The target is a bacterial DNA-binding helix-turn-helix protein.

Target sequence: MRKKEDKYDFRAFGLAIKEARLKRGLTREQVGALIEIDPRYLTNIENKGQHPSIQVLYDLVSLLHVSVDEFFLPGVPSA

Starting binder sequence: SLEERLRELRELQKRGEEYVEAMKEKALREGKREARRNGGSLEEVEREVEAEYEHDMELLGKIFRNDFRKAREEAAARNQ

The predicted pose of the binder on its target:
């Protein structure tokens, strides 16, 4: 039995967000304040493939000008 | 090429729409389970989840409209 959330892998998206944030010299606390999210939630998105809500996805893409290329990639089992 | 890029964006948008639908299904299951436990309205849960789904689809459309526009602008700039 498959879980629908296992169909999607946000790890590449999270890395793109982290790179865009660092390139702009922003801390997670600063981004969290700008788009009104907990910086710990942003850490999970960047480092652990946490699935963002569509509102958070929209806000991050808008703030950081991230390409959609890494969005919604199919999950790939390791090994 | 611009044509390949537009095709990639359409496919990514379709995947995003599938993700929003999966989240709607999850929200329906969880909301109805909670309403049954608490004597809440199943109809109200369905109405609220549908409204959120419609808003999410609208936001997703905005994200991809911007990227379609950027792809065309980048292709035009490369030709100059």
């Amino acid at each position: 039995m498959r879980k629908k959330e296992d169909k999607y892998d946000f790890r590449a998206f999270g890395l793109a967000i982290k790179e865009a944030r660092l390139k702009r010299g922003l801390t997670r606390e600063q981004v969290g304040a700008l788009i009104e999210i907990d910086p710990r939630y942003l850490t999970n998105i960047e480092n652990k493939g946490q699935h963002p809500s569509i509102q958070v996805l929209y806000d991050l893409v808008s703030l950081l000008h991230v390409s959609v290329d890494e969005f919604f990639l199919p999950g790939v089992p390791s090994a | 090429s611009l044509e390949e890029r537009l095709r990639e964006l359409r496919e990514l948008q379709k995947r995003g729409e599938e993700y929003v639908e999966a989240m709607k299904e999850k929200a329906l299951r969880e909301g109805k389970r909670e309403a049954r436990r608490n004597g809440g309205s199943l109809e109200e849960v369905e109405r609220e989840v549908e409204a959120e789904y419609e808003h999410d689809m609208e936001l997703l459309g905005k994200i991809f409209r911007n990227d379609f526009r950027k792809a065309r602008e980048e292709a035009a700039a490369r030709n100059q």

Every structure described here, and every gain or loss in binding, is a computed estimate rather than a measurement.

The first design changes the binder's Glu18 to Arg and Leu59 to Glu. Glu18, in helix 1, only grazes the target's Lys7 and Tyr8, while Leu59, in helix 2, rests against the target's Ile54, Gln55 and Tyr58. The pair is predicted to diminish binding sharply, and no reliable complex emerges. A charge pressed against that largely nonpolar patch is a likely cause, though the two mutations cannot be judged separately. The starting sequence remains the working design.

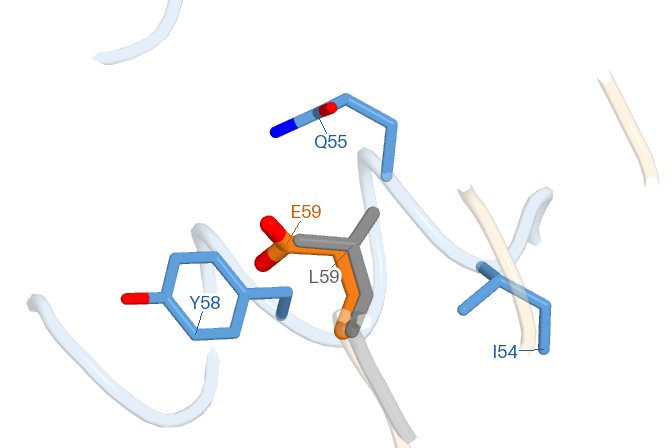
Leu59 to Glu, overlaid on the earlier pose, with the old side chain gray, the new one orange and the target's Ile54, Gln55 and Tyr58 blue. Each close-up shows one of several predicted models, with close polar atoms joined by dashes; the description keeps to bonds found in a majority of the models.

Next come Glu25 to Gln and Asp67 to Met. Glu25, in helix 1, forms a salt bridge with the target's Lys4. Asp67, in helix 2, touches the target's Val68 and hydrogen bonds to its backbone. The predicted effect is negative, and neither mutation is kept. Gln25 finds no stable partner, Met67 only brushes the target's Ser67 and Val68, and the binder shifts, separating its Tyr19 from the target's Tyr8. Removing two polar anchors may loosen the contacts that lie between them.

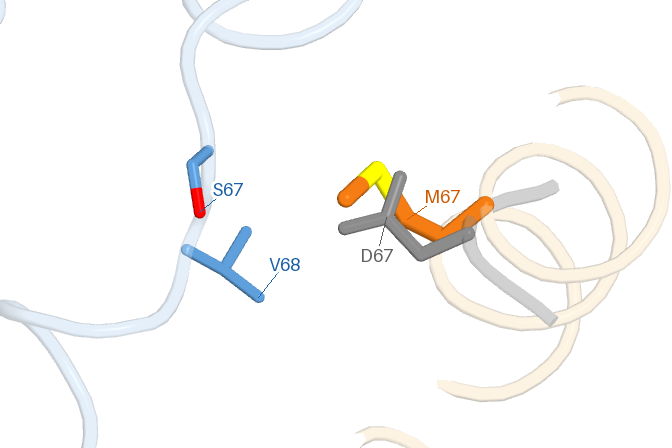
Asp67 to Met beside the target's Ser67 and Val68.

Another design combines Tyr19 to Leu, Leu59 to Glu and Asp67 to Glu. Tyr19, in helix 1, nestles among the target's Tyr8, Phe10, Ile54 and Phe72. It also hydrogen bonds to the backbone of the target's Pro52 and, through its own backbone, to Tyr8. Leu59 and Asp67 meet the target's Ile54 helix and Val68, respectively. This design is predicted to bind far worse and has no dependable placement. Leucine lacks tyrosine's ring and hydroxyl, but Glu59 could also be responsible.

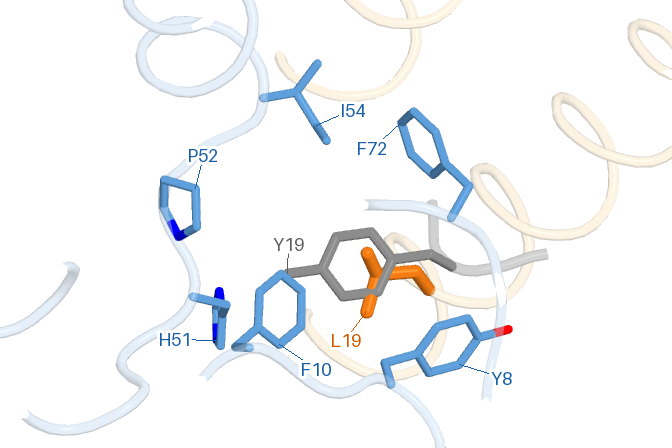
Tyr19 to Leu among the target's Tyr8, Phe10, His51, Pro52, Ile54 and Phe72.

Again from the starting sequence, the mutations are Glu18 to Leu, Asp56 to Glu and Leu60 to Glu. Glu18 makes only glancing contact, while in helix 2 Asp56 leans on the target's Ile54 and Leu60 on its Phe72. Together they are expected to hurt badly. No trustworthy complex is available to inspect, but Glu60 is a reasonable suspect: a carboxylate gives up favorable contact with water when it lies against a phenyl ring.

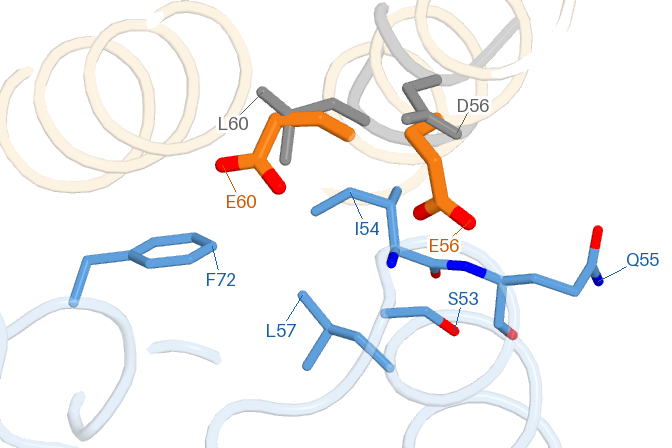
Asp56 to Glu and Leu60 to Glu, overlaid on the earlier pose, with the target's Ser53, Ile54, Gln55, Leu57 and Phe72.

Tyr19 to Met is paired with Asp67 to Tyr, replacing the residues that hydrogen bond to the target's backbone at Pro52 and Val68. The predicted effect is strongly negative, with the binder's position left uncertain. Methionine can fill nonpolar space, but it probably cannot stand in for a flat ring with a polar tip. The bulk added at position 67 may contribute too.

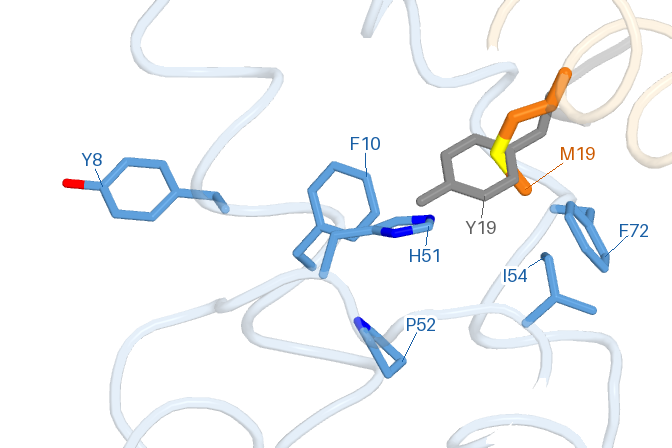
Tyr19 to Met with the target's Tyr8, Phe10, His51, Pro52, Ile54 and Phe72.

The next design carries Val20 to Met, Asp56 to Leu and Ile63 to Tyr. Val20 and Asp56 reach the target's Ile54 from different helices, and Ile63, in helix 2, sits against its Leu57 and Tyr58. These mutations are predicted to diminish binding greatly, and no clear binding mode remains. All three side chains grow, so crowding against the target's helix is plausible.

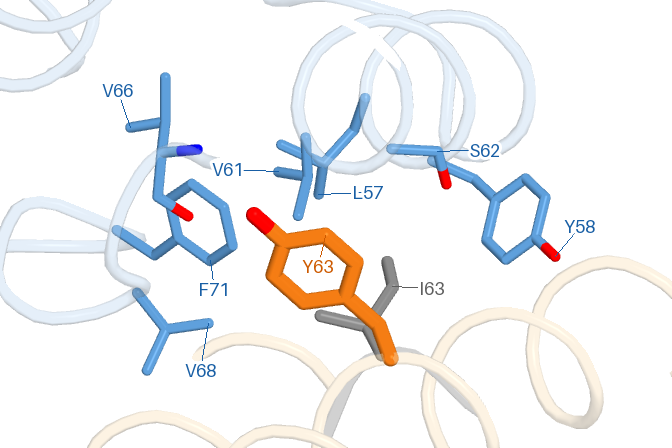
Ile63 to Tyr, overlaid on the earlier pose, near the target's Leu57, Tyr58, Val61, Val68 and Phe71.

Tyr19 to Trp, Leu59 to Asn and Asp67 to Ile together alter the contacts with the target's aromatic cluster, its Ile54 helix and its Val68. The result is predicted to bind much worse and cannot be placed reliably. Tryptophan is aromatic but larger than tyrosine and has no hydroxyl, asparagine offers little nonpolar surface, and isoleucine's side chain cannot hydrogen bond. Any of these could matter.

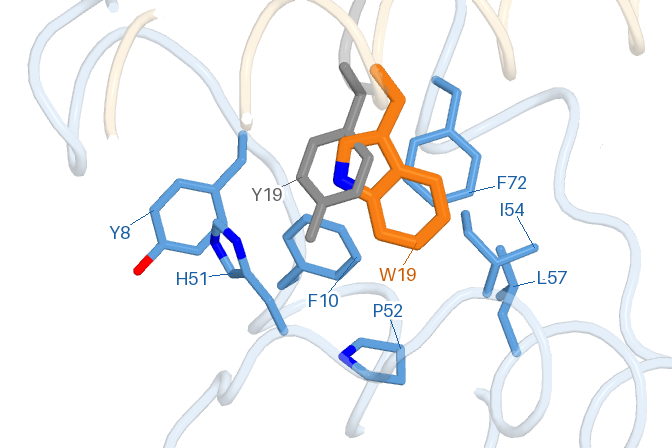
Tyr19 to Trp amid the target's Tyr8, Phe10, His51, Pro52, Ile54, Leu57 and Phe72.

Still on the starting sequence, helix 1 receives Arg15 to Phe, Glu18 to Gly and Val20 to Ala. Arg15 lies against the target's Phe72, Glu18 skims its Lys7 and Tyr8, and Val20 touches its Ile54. The combination is expected to help, and it becomes the working design.

Phe15 contacts the target's Tyr8 as well as Phe72, the backbone of Gly18 hydrogen bonds to Tyr8, and Ala20 still reaches Ile54. Elsewhere the binder's Ala22 and Arg29 pick up the target's Glu5 and Lys3, respectively, while Ile63 loses the target's Leu57. Smaller side chains may let helix 1 settle closer, although no single mutation can take the credit.

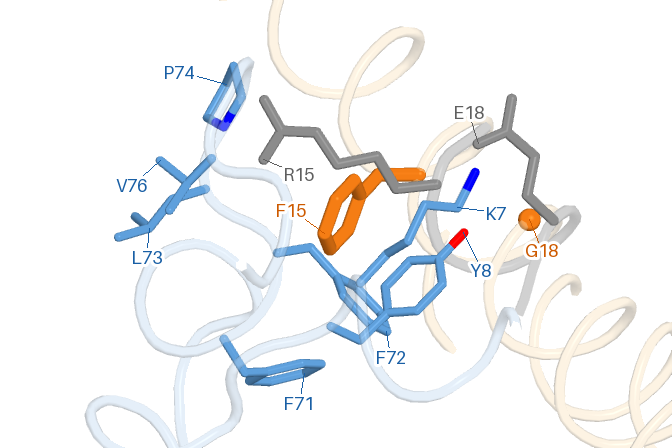
Arg15 to Phe and Glu18 to Gly near the target's Lys7, Tyr8, Phe71, Phe72 and Leu73.

On this new background come Leu9 to Met, Phe15 to Ile and Leu60 to Trp. Leu9, in helix 1, has only slight contact with the target's Val68. Phe15 and Leu60 both touch its Phe72, and Phe15 also meets its Tyr8. The predicted effect is large and negative, with no credible docking. A branched isoleucine and a bulky tryptophan might spoil the fit around Phe72 from both helices.

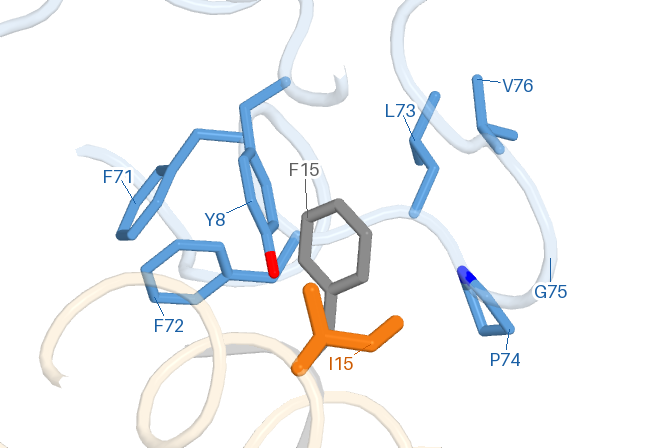
Phe15 to Ile, overlaid on the earlier pose, with the target's Tyr8 and Phe71 through Val76.

Tyr19 to Met now accompanies Leu60 to Tyr. In the working design, Tyr19 engages the target's Tyr8, Phe10, Pro52 and Ile54, and Leu60 its Phe72. This pair is expected to hurt severely, and the complex is poorly defined. Methionine again removes the ring and its hydrogen bond to Pro52, and a tyrosine supplied from helix 2 apparently does not compensate.

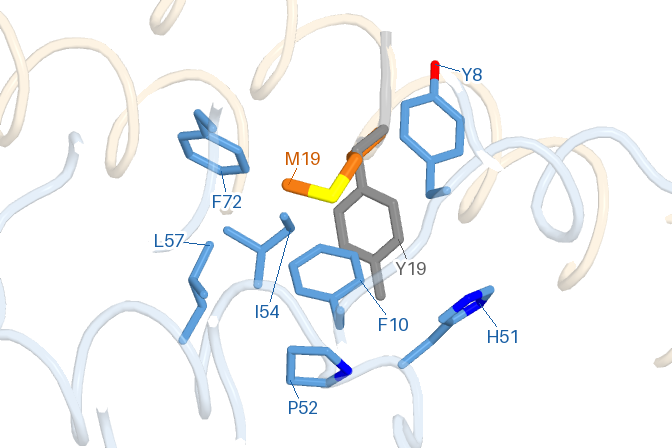
Tyr19 to Met, overlaid on the earlier pose, among the target's Tyr8, Phe10, Pro52, Ile54 and Phe72.

The following design has Tyr19 to Leu and Glu25 to Ile. Tyr19 occupies its site by the target's Phe10 and Pro52, while Glu25 lies along the target's Lys4 and pairs with its charge. The design is predicted to bind far worse, with no settled orientation. Both replacements are purely hydrocarbon, so the loss of two polar interactions is a likely explanation.

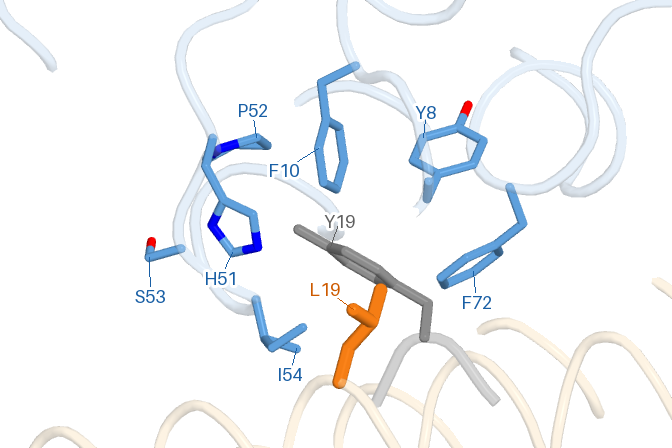
Tyr19 to Leu beside the target's Tyr8, Phe10, His51 through Ile54, and Phe72.

Leu12 to Arg is then tried with Tyr19 to Leu. Leu12, in helix 1, rests on the target's loop at Phe72, Leu73 and Pro74, and Tyr19 holds the neighboring aromatic site. The mutations are predicted to diminish binding steeply and leave no reliable contacts to read. Tyrosine's removal fits the earlier pattern, though arginine's charge may also suit the nonpolar loop poorly.

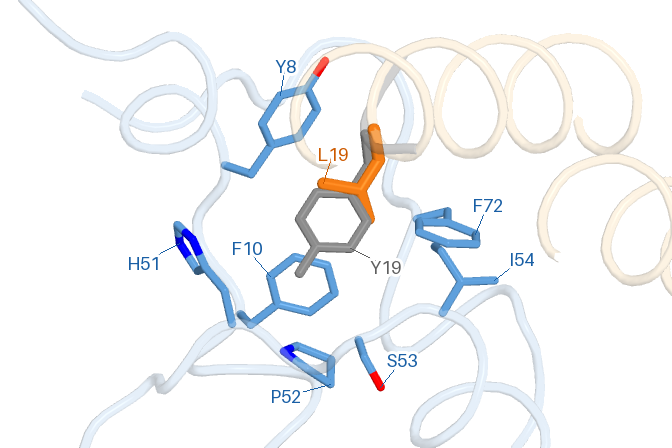
Tyr19 to Leu, overlaid on the earlier pose, with the target's Tyr8, Phe10, Pro52, Ile54 and Phe72.

Leu12 to Lys and Asp56 to Glu change the residues touching the target's Phe72 loop and Ile54. Here the predicted effect is strongly negative, and the binder has no convincing placement even with Tyr19 intact. Lysine brings a charge to a greasy surface, while glutamate lengthens an acid beside Ile54. Either may be costly, and the working design stays as it is.

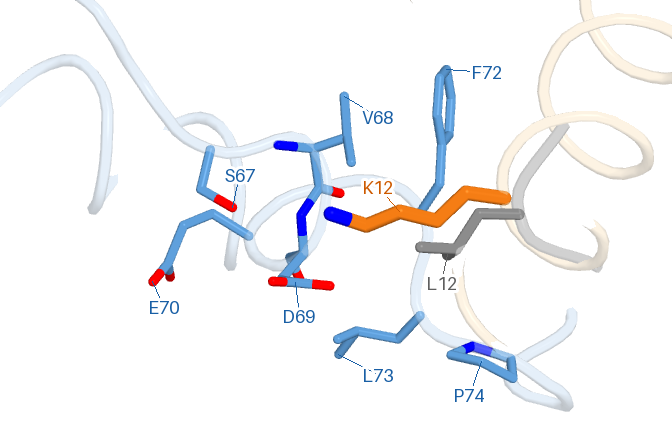
Leu12 to Lys, overlaid on the earlier pose, near the target's Val68, Asp69, Phe72, Leu73 and Pro74.

Next, Phe15 to Arg restores the original residue, alongside Asp67 to Glu. Phe15 lies against the target's Tyr8 and Phe72, and Asp67 against its Val68. The pair is predicted to boost binding and joins Gly18 and Ala20 in the working design.

Arg15 now hydrogen bonds to the backbone of the target's Phe72 and, through its own backbone, to Tyr8. Glu67 keeps the Val68 contact. The binder's Gly18 gives up its hydrogen bond to Tyr8, and Ala20 and Phe64 lose the target's Ile54 and Val68, respectively. Arginine may be better placed on this trimmed helix than it was at the start, but Glu67 could equally contribute. The reversal suggests that the earlier gain need not have come from Phe15.

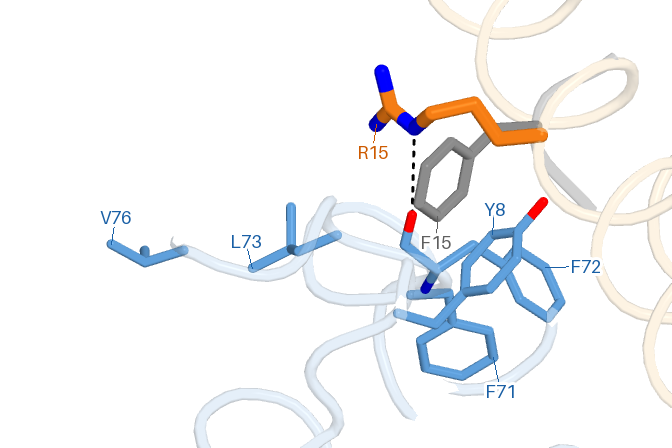
Phe15 to Arg with the target's Tyr8, Phe71, Phe72, Leu73 and Val76.

From there, a design introduces Gly16 to Trp, Lys26 to Asn and Leu59 to Ile. In helix 1, Gly16 just reaches the target's Phe72 and Lys26 touches its Glu5, while Leu59 covers its Ile54, Gln55 and Tyr58. The set is expected to hurt greatly and yields no dependable complex. There may be no room for tryptophan where glycine sits, so the subtler change of shape at position 59 cannot be judged.

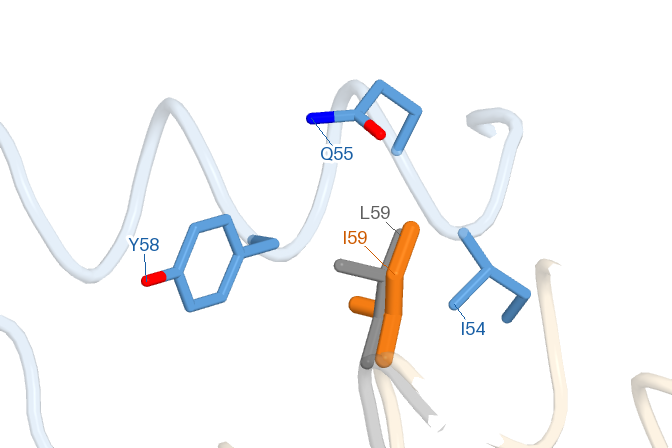
Leu59 to Ile against the target's Ile54, Gln55 and Tyr58.

Tyr19 to Trp is combined with Leu59 to Tyr. Tyr19 now touches the target's His51 in addition to its original partners, and Leu59 still lies on the Ile54 helix. This design is predicted to bind much worse. The binder shifts, and Trp19 retains only the target's His51 and Ile54, with neither hydrogen bond. Tyr59 keeps leucine's partners. The binder's Leu12 trades the target's Val68 for Asp69 and Phe72, and His55 gains the target's Gln55, but Arg15 loses its hydrogen bond to Tyr8 and Ala22 leaves the target's Lys4. The larger ring at position 19 probably fits poorly, though Tyr59 may also push the binder aside.

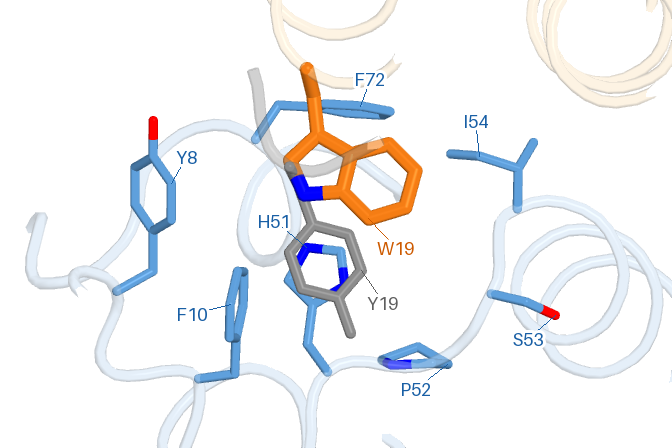
Tyr19 to Trp near the target's Tyr8, Phe10, His51 through Ile54, and Phe72.

Helix 2 receives Asp56 to Asn, Leu59 to Tyr and Lys62 to Tyr. Asp56 touches the target's Ile54, Lys62 its Tyr58, and Leu59 both of these plus Gln55. The predicted effect is heavily negative. Asn56 and Tyr62 keep the old partners, but Tyr59 misses Ile54, and the binder's Arg15 loses its hydrogen bond to the target's Phe72. Tyrosine may fit less snugly than leucine, yet these modest changes do not fully explain so large a drop.

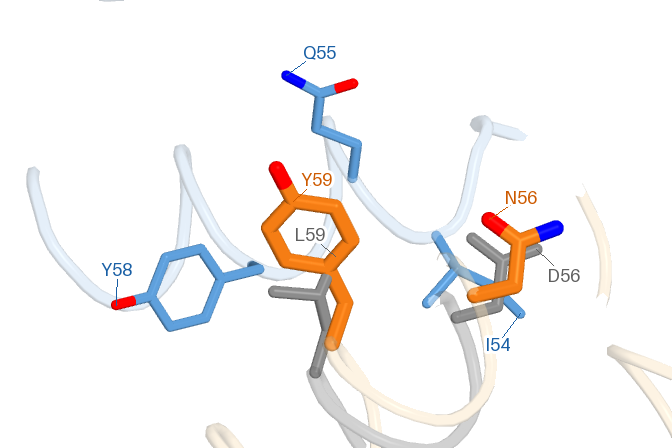
Leu59 to Tyr and Asp56 to Asn facing the target's Ile54, Gln55 and Tyr58.

The best design overall is therefore the working design carrying Glu18 to Gly, Val20 to Ala and Asp67 to Glu. It is predicted to bind far better than the starting binder.

Final sequence: SLEERLRELRELQKRGEGYAEAMKEKALREGKREARRNGGSLEEVEREVEAEYEHDMELLGKIFRNEFRKAREEAAARNQ

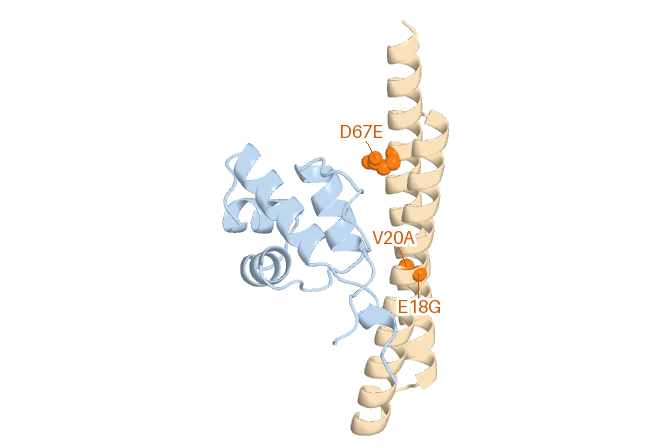
The whole final complex, with the target pale blue, the binder pale orange and the side chains that differ from the start as orange spheres.

For this target, the predictions favor a binder built around Tyr19, whose ring meets the target's Tyr8, Phe10, His51, Ile54 and Phe72 and whose hydroxyl reaches the Pro52 backbone. Every design with Leu, Met or Trp there is predicted to bind far worse, although each also carries other mutations. Around it, the favored side chains are nonpolar: Leu59 and Ile63 on the target's helix from Ile54 to Tyr58, Leu60 and Phe64 by its Phe72, and Leu12 by its Val68. Asp56 and Lys62 flank that same target helix.

Toward the edges, the predictions favor polar partners: Arg5 for the target's Asp69, Glu25 for its Lys4, Arg29 for its Glu5, His55 for its Gln55 and Arg15 for its Phe72 backbone. Small residues at binder positions 18 and 20, with glutamate at 67, are favored as a set. The changes to avoid, all inferred from combined mutations, are charges at positions 12, 59 and 60, large aromatics at 16, 59, 60 and 63, and removal of the acids at 25 and 67.